# Side-chain replacements in a minibinder against GDP-mannose pyrophosphatase

Target, GDP-mannose pyrophosphatase: MTPRTHGPWTINGSTLKYKHKLLEVYEEQVTRPNGTPGVYATVKIKPGAAVLALDEDGYVYLARQFRYATGRESLEVVAGAIDDGERLEDAARRELREELGIEARELIPLGRVDPMESLIDSPSHLFLARRLQFIEAQQQGSEQIQIVKVSLAEACRLVYVNEITHGSSCVLILRADKFLRDETHAGGEA

Starting minibinder: MIGVVNKPSPEPGYAVRVFMVNDPETGKPMVEIMLLLYDEETGLYKIVKRRFFKFKSKEERDKALEEFIKRFKEAEDVKEAYEEIVKEFPFIED

All structures and changes in binding described here were predicted by computation, and none was measured.

## N6V

N6V made the starting design much less likely to bind, by the model. Asn6, in the binder's N-terminal loop, had hydrogen-bonded to the target's Glu136. Valine has no polar group to offer and found no lasting partner. A backbone bond from binder Asn22 to target Lys149 also disappeared, suggesting that the disturbance spread beyond the loop.

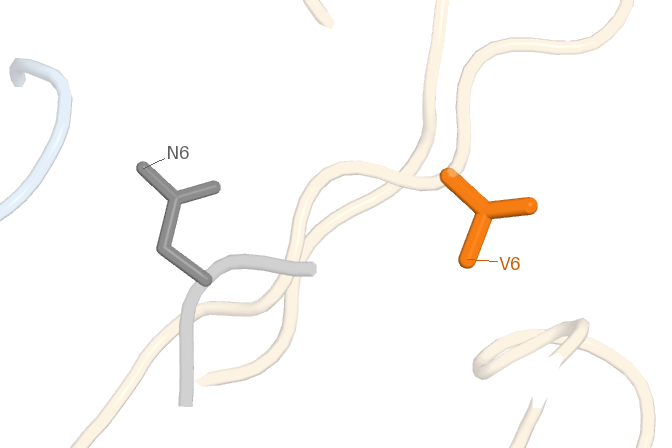
N6V, with the old binder laid onto the new pose and the old side chain gray, the new one orange; target residues, blue in these close-ups, are too distant to appear. Here and below, any dashes link polar atoms that lie close in one sampled model; the text goes by what most predictions agree on, which may be fewer bonds.

## I2L/I47E/L65A

With I2L/I47E/L65A, binding was predicted to be far less likely than for the parent, still the starting design. Loop residue Ile2 had shared a backbone hydrogen bond with target Ile145, whereas leucine only grazed target Gln146 and Ile147. On the binder's third strand, Ile47 had rested against target Phe134, a nonpolar contact that charged glutamate did not keep. Helix position 65 engaged nothing consistently in either form. The loss could not be assigned to one replacement.

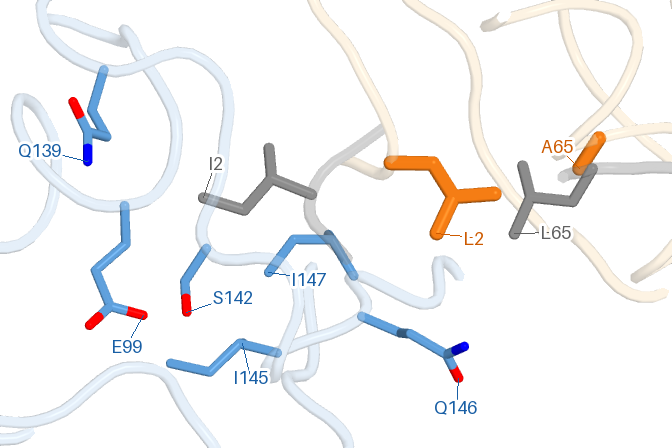
I2L and L65A, with target residues including Ile145, Gln146 and Ile147.

## V21A

The V21A variant was less likely to bind in the model. Val21, on the binder's first strand, had lain against the target's Tyr59 and Lys149. Alanine left the tyrosine and only brushed the lysine. Binder Glu32 came into closer contact with that lysine, but apparently did not make up for the missing methyl groups.

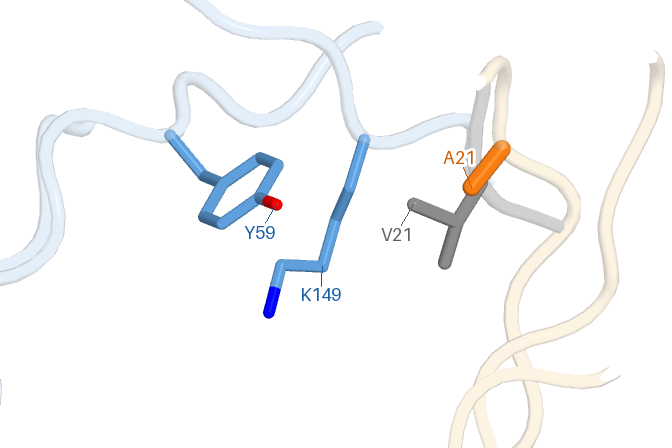
V21A beside target Tyr59 and Lys149.

## N6L/D62N/K73L

N6L/D62N/K73L sharply lowered the predicted likelihood of binding. Leu6 leaned on target Glu136 and Ala137 but could not reproduce asparagine's hydrogen bond, and binder Met20 lost its backbone bond to target Ile147. Helix positions 62 and 73 had no persistent target partner before or after. Together with N6V, this suggested a need for polarity at position 6, although the helix replacements may have contributed.

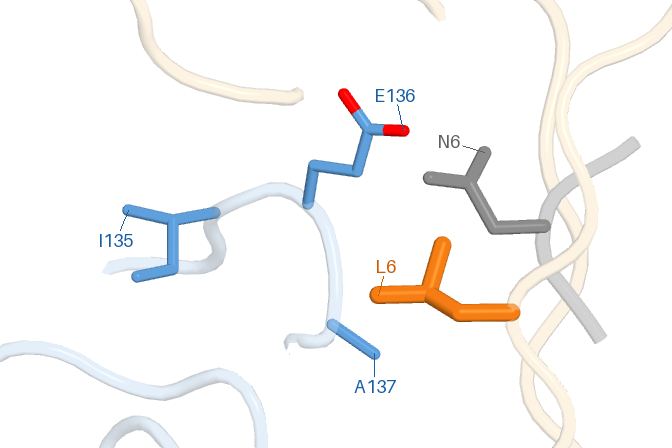
N6L near target Ile135, Glu136 and Ala137.

## R17L

R17L alone left the binder far less likely to bind, by the model. From the first strand, Arg17 had hydrogen-bonded to the backbone of target Leu100, Gly101 and Ile135 while lying against Phe134. With leucine, the complex could not be placed reliably. Arginine's long reach and guanidinium donors suit a cluster of backbone carbonyls, so this residue probably served as an anchor.

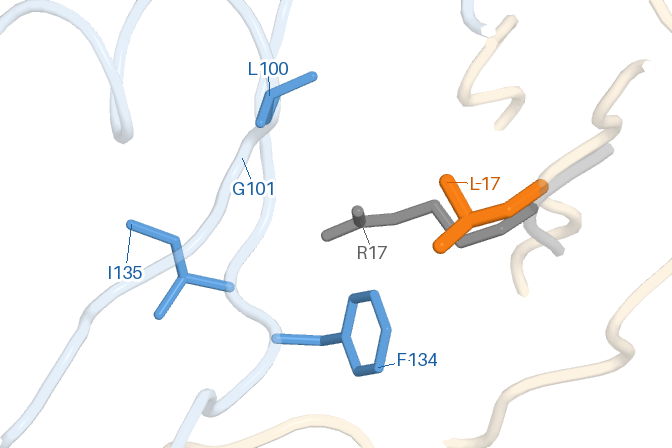
R17L with target Leu100, Gly101, Phe134 and Ile135.

## F52L

The model rated F52L less likely to bind than the parent. Phe52, on the third strand, had only skimmed the target's Tyr59, and the smaller leucine fell out of contact. The backbone bond between binder Met20 and target Ile147 went too. So light a contact hardly explained the result; the ring may also have supported the binder's own sheet.

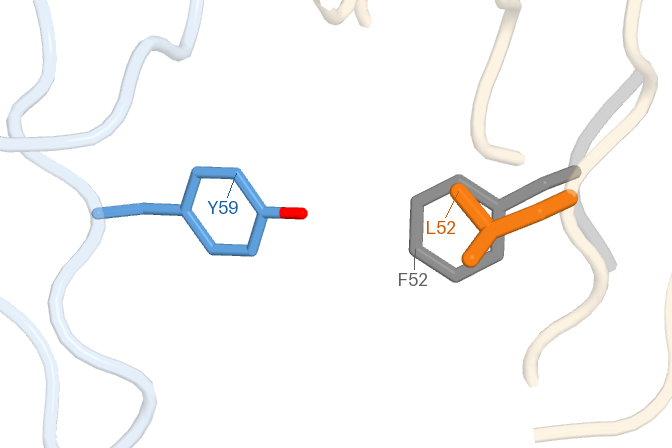
F52L near target Tyr59.

## E32F/F52T/R61V

Binding became much less likely in the prediction for E32F/F52T/R61V. No dependable pose emerged, so the new contacts were unknown. Phenylalanine could not continue the salt bridge from Glu32, on the second strand, to target Lys149, and threonine removed the ring near target Tyr59. Valine eliminated the positive charge that helix residue Arg61 had held near target Arg64, but any relief was hidden in the combined result.

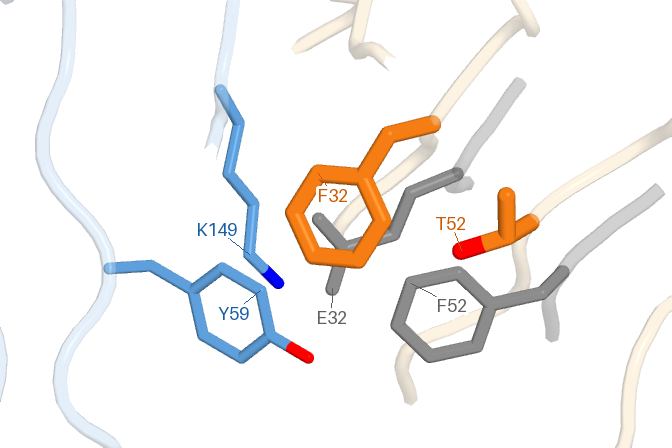
E32F and F52T with target Tyr59 and Lys149.

## R17M/F19E/M34Q

R17M/F19E/M34Q was also far less likely to bind, by the model, and its placement was uncertain. Methionine lacked Arg17's hydrogen-bond donors. Glutamate put a charge where first-strand Phe19 had nestled among target Tyr61, Ile147 and Lys149, and glutamine made second-strand position 34 polar where methionine had met target Phe134. Each was a plausible cause.

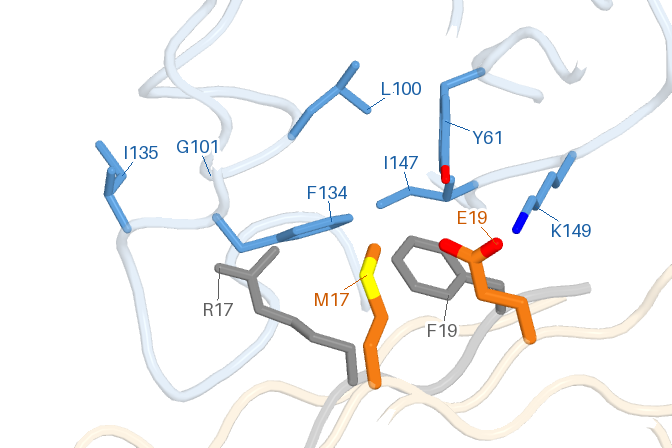
R17M and F19E among target Tyr61, Leu100, Gly101, Phe134, Ile135, Ile147 and Lys149.

## F19Y

F19Y added just a hydroxyl, yet the variant was predicted to be much less likely to bind. The binder adopted a different pose. Tyr19 left the site formed by target Tyr61, Ile147 and Lys149, settling against Val148, Val150 and Glu154 and hydrogen-bonding to the last. The original site seemingly had no room or partner for a polar tip.

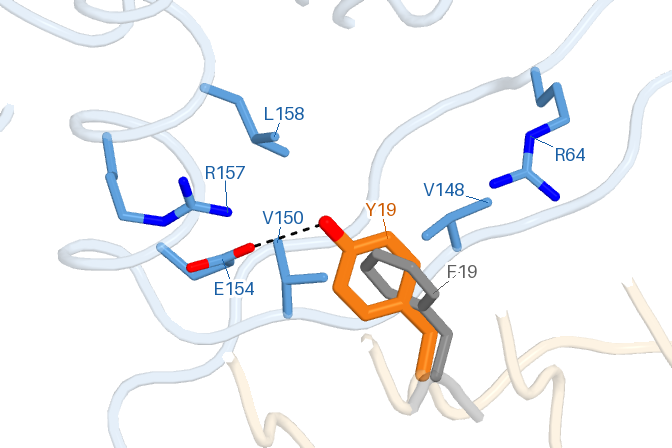
F19Y, with the old binder laid onto the new pose, near target Val148, Val150 and Glu154.

## I2P/M20L/L44F

I2P/M20L/L44F was more likely to bind, by the model, and became the parent. Pro2, which has no backbone NH, gave up the hydrogen bond to target Ile145 and sat lightly beside it and Gln146. Leu20 preserved methionine's contacts with target Gln146 and Val148 and its backbone pairing with Ile147 and Lys149. On the third strand, Phe44 spread across target Glu103, Gln133 and Ile135, where leucine had reached only Gln133. That broader coverage was a plausible source of the gain, but no variant isolated it.

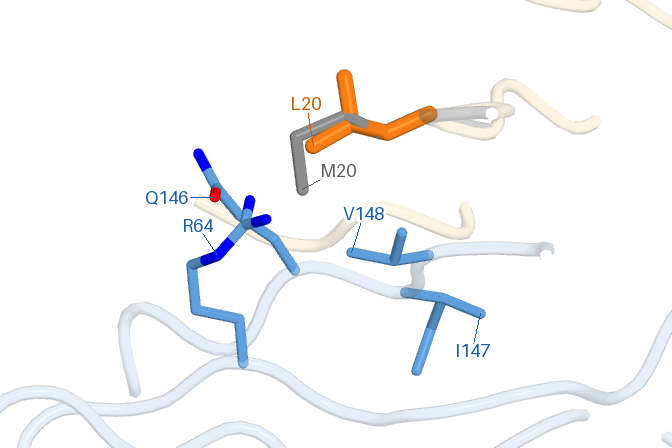
M20L with target Arg64, Gln146, Ile147 and Val148.

## L65Y

Adding L65Y made predicted binding more likely again, and this variant was carried forward as the parent. Leu65 on the binder's helix had scarcely reached target Gln146, while the longer, flat tyrosine lay against it. Binder Met1 also gained contacts with target Glu99 and Ala137 and a backbone bond to Gln138. The benefit may have come from both the ring and a better-seated N-terminus.

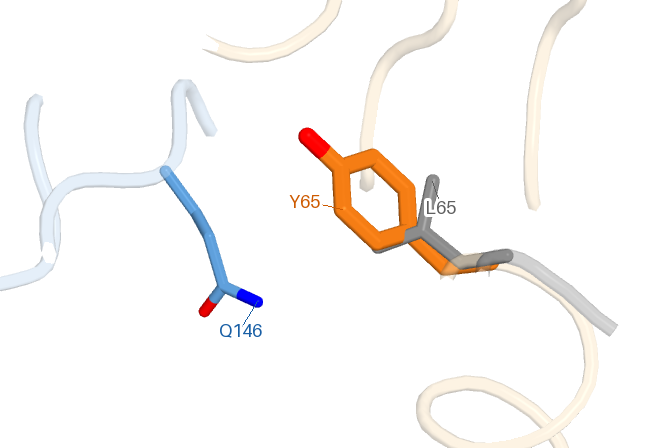
L65Y beside target Gln146.

## V4I/N6D/G43K

Against this new parent, V4I/N6D/G43K was far less likely to bind in the model. Ile4 kept valine's loop contact with target Ala137. Asn6 had by now been hydrogen-bonding to the backbone of target Ala137 and, through its own backbone, to Gln139; aspartate merely grazed Glu136, whose like charge may have repelled it. Third-strand position 43 stayed clear of the target. Binder Met1 lost its bond to target Gln138, and binder Phe44 slipped off target Glu103 and Phe134.

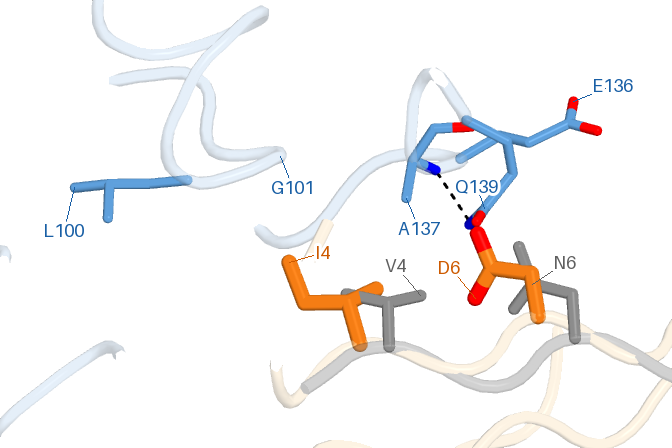
V4I and N6D with target residues including Glu136, Ala137 and Gln139.

## V5H/R17L/F52V

The modelled chance of binding fell steeply with V5H/R17L/F52V. The pose shifted, and loop residue His5 met target Arg94 and Glu98, whereas valine had just brushed Gln139. Leu17 stayed against target Phe134 but lost arginine's hydrogen bonds. Val52 no longer reached target Tyr59, and binder Met1 lost much of its hold. New contacts from binder Ala15 and Tyr45 to target Ala137 evidently did not compensate. The result agreed with the separate losses from R17L and from shrinking Phe52.

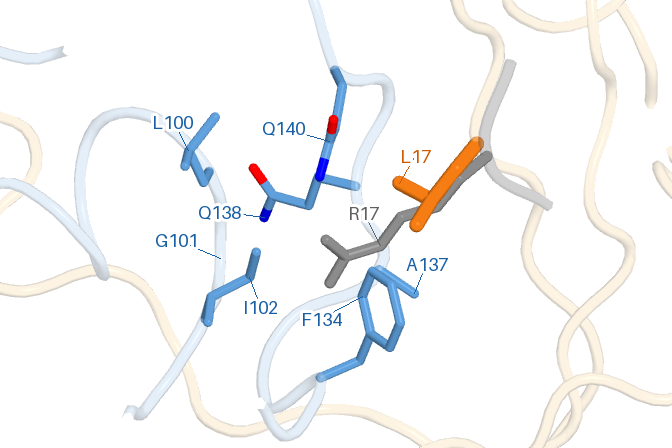
R17L with target residues including Leu100, Gly101 and Phe134.

## V4I/N6D/N22P

V4I/N6D/N22P came out less likely to bind than the parent, by the model. Ile4 reached target Leu100 as well as Ala137, and Asp6 kept a bond to the Ala137 backbone but not to Gln139. On the first strand, Pro22 still touched target Val150 but, lacking an NH, could not continue Asn22's backbone pairing with Lys149. Binder Met1 again let go of target Gln138. Both the loop and the strand were therefore suspects.

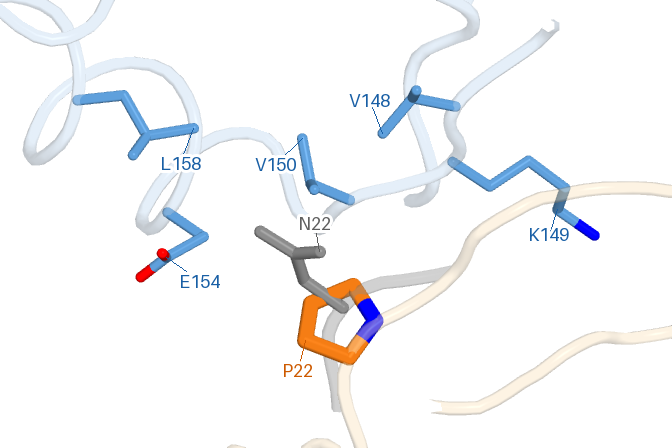
N22P with target residues including Val148, Lys149 and Val150.

## G43K

G43K on its own was about as likely to bind as the parent in the prediction, and was not kept. Neither glycine nor lysine engaged the target consistently. Binder Asn6 lost its bond to target Gln139 and binder Phe44 its contact with target Phe134, without evident cost. This pointed to V4I/N6D as the likelier source of the loss in V4I/N6D/G43K.

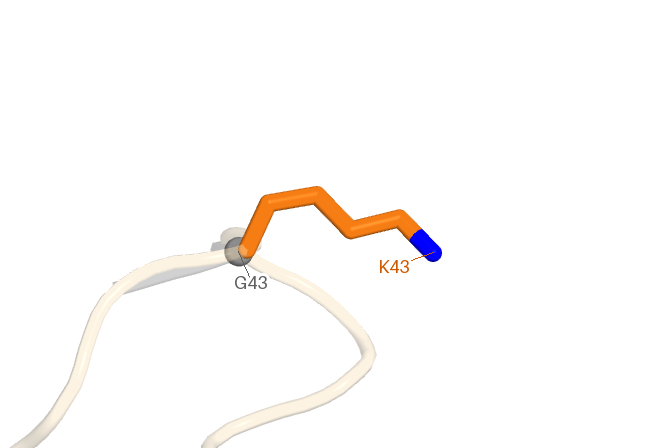
G43K, with no target residue close enough to be drawn.

## P24L

By the model, P24L made binding much less likely. Pro24, in the loop after the first strand, had rested on target Tyr59. Leucine lost that contact, the pose moved, and binder Met1 and Asn6 lost their hydrogen bonds to the target's Ala137–Gln139 stretch. Proline's rigid ring may have held the loop in a shape that kept the whole binder aligned.

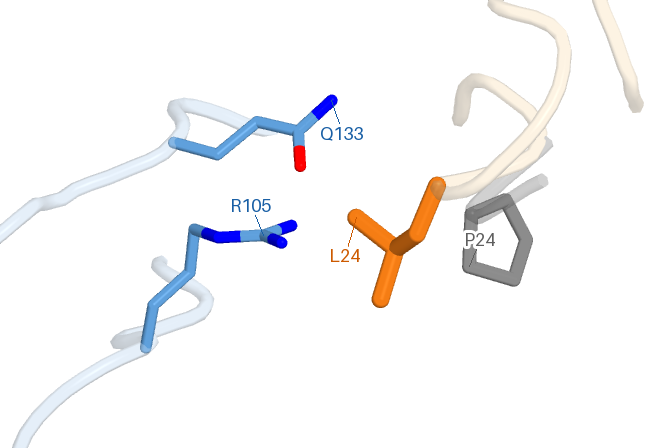
P24L, with the old binder laid onto the new pose, near target Arg105 and Gln133.

## M1R/P2R/E32R

M1R/P2R/E32R was predicted to be far less likely to bind, and gave no trustworthy arrangement of the chains. Met1 had lain against target Glu99, Leu100 and Ala137, and Pro2 against target Ile145, Gln146 and Ile147. Arginines brought charge to these partly nonpolar sites, while Arg32 reversed the charge that had paired with target Lys149. Repulsion was plausible, but the effects could not be separated.

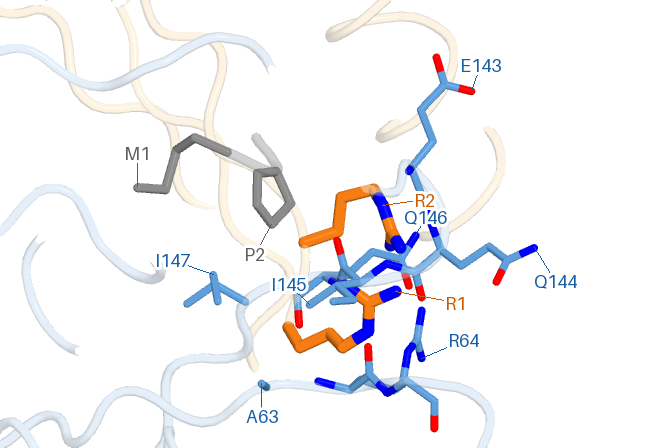
M1R and P2R, with the variant laid onto the parent's pose, near target residues including Arg64, Ile145, Gln146 and Ile147.

## The final design and what the target favors

The best design carried I2P/M20L/L44F/L65Y. It was more likely to bind than the start, by the model, and its interface was predicted with confidence.

Final minibinder: MPGVVNKPSPEPGYAVRVFLVNDPETGKPMVEIMLLLYDEETGFYKIVKRRFFKFKSKEERDKAYEEFIKRFKEAEDVKEAYEEIVKEFPFIED

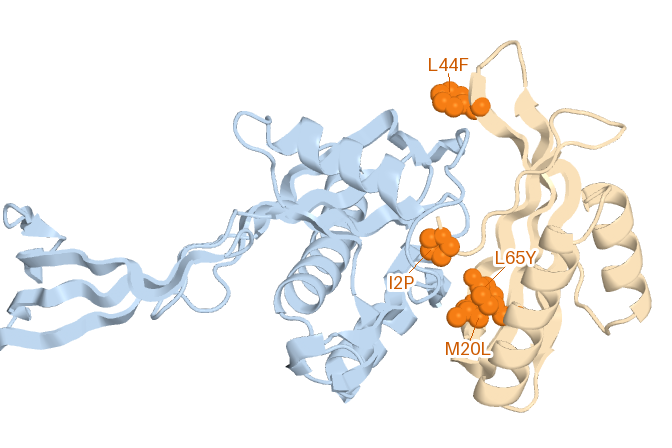
The final complex, with the target pale blue, the binder pale orange and the side chains that differ from the start as orange spheres.

The predictions favored a binder that pairs its backbone with the target at two places: binder Leu20 and Asn22 along target Ile147–Lys149, and binder Tyr45 against target Phe134. Around these, they favored Arg17 reaching the target backbone at Leu100, Gly101 and Ile135, an unsubstituted Phe19 ring beside target Tyr61, and a neutral amide at binder position 6.

Nonpolar bulk suited the target's exposed aromatic rings, with binder Val21, Pro24 and Phe52 at Tyr59, and binder Met34, Phe44 and Ile47 at Phe134. Tyrosine at binder position 65 improved predicted binding, while Phe44 helped only as part of a group, as far as could be told. An acid at binder position 32 complemented target Lys149, though it too was never tested alone.

The predictions argued against removing Arg17's donors, adding polarity at position 19, shrinking positions 21 or 52, or replacing Asn6 or Pro24. On the weaker evidence of combined replacements, they also disfavored proline in the pairing strand and arginines at binder positions 1, 2 and 32.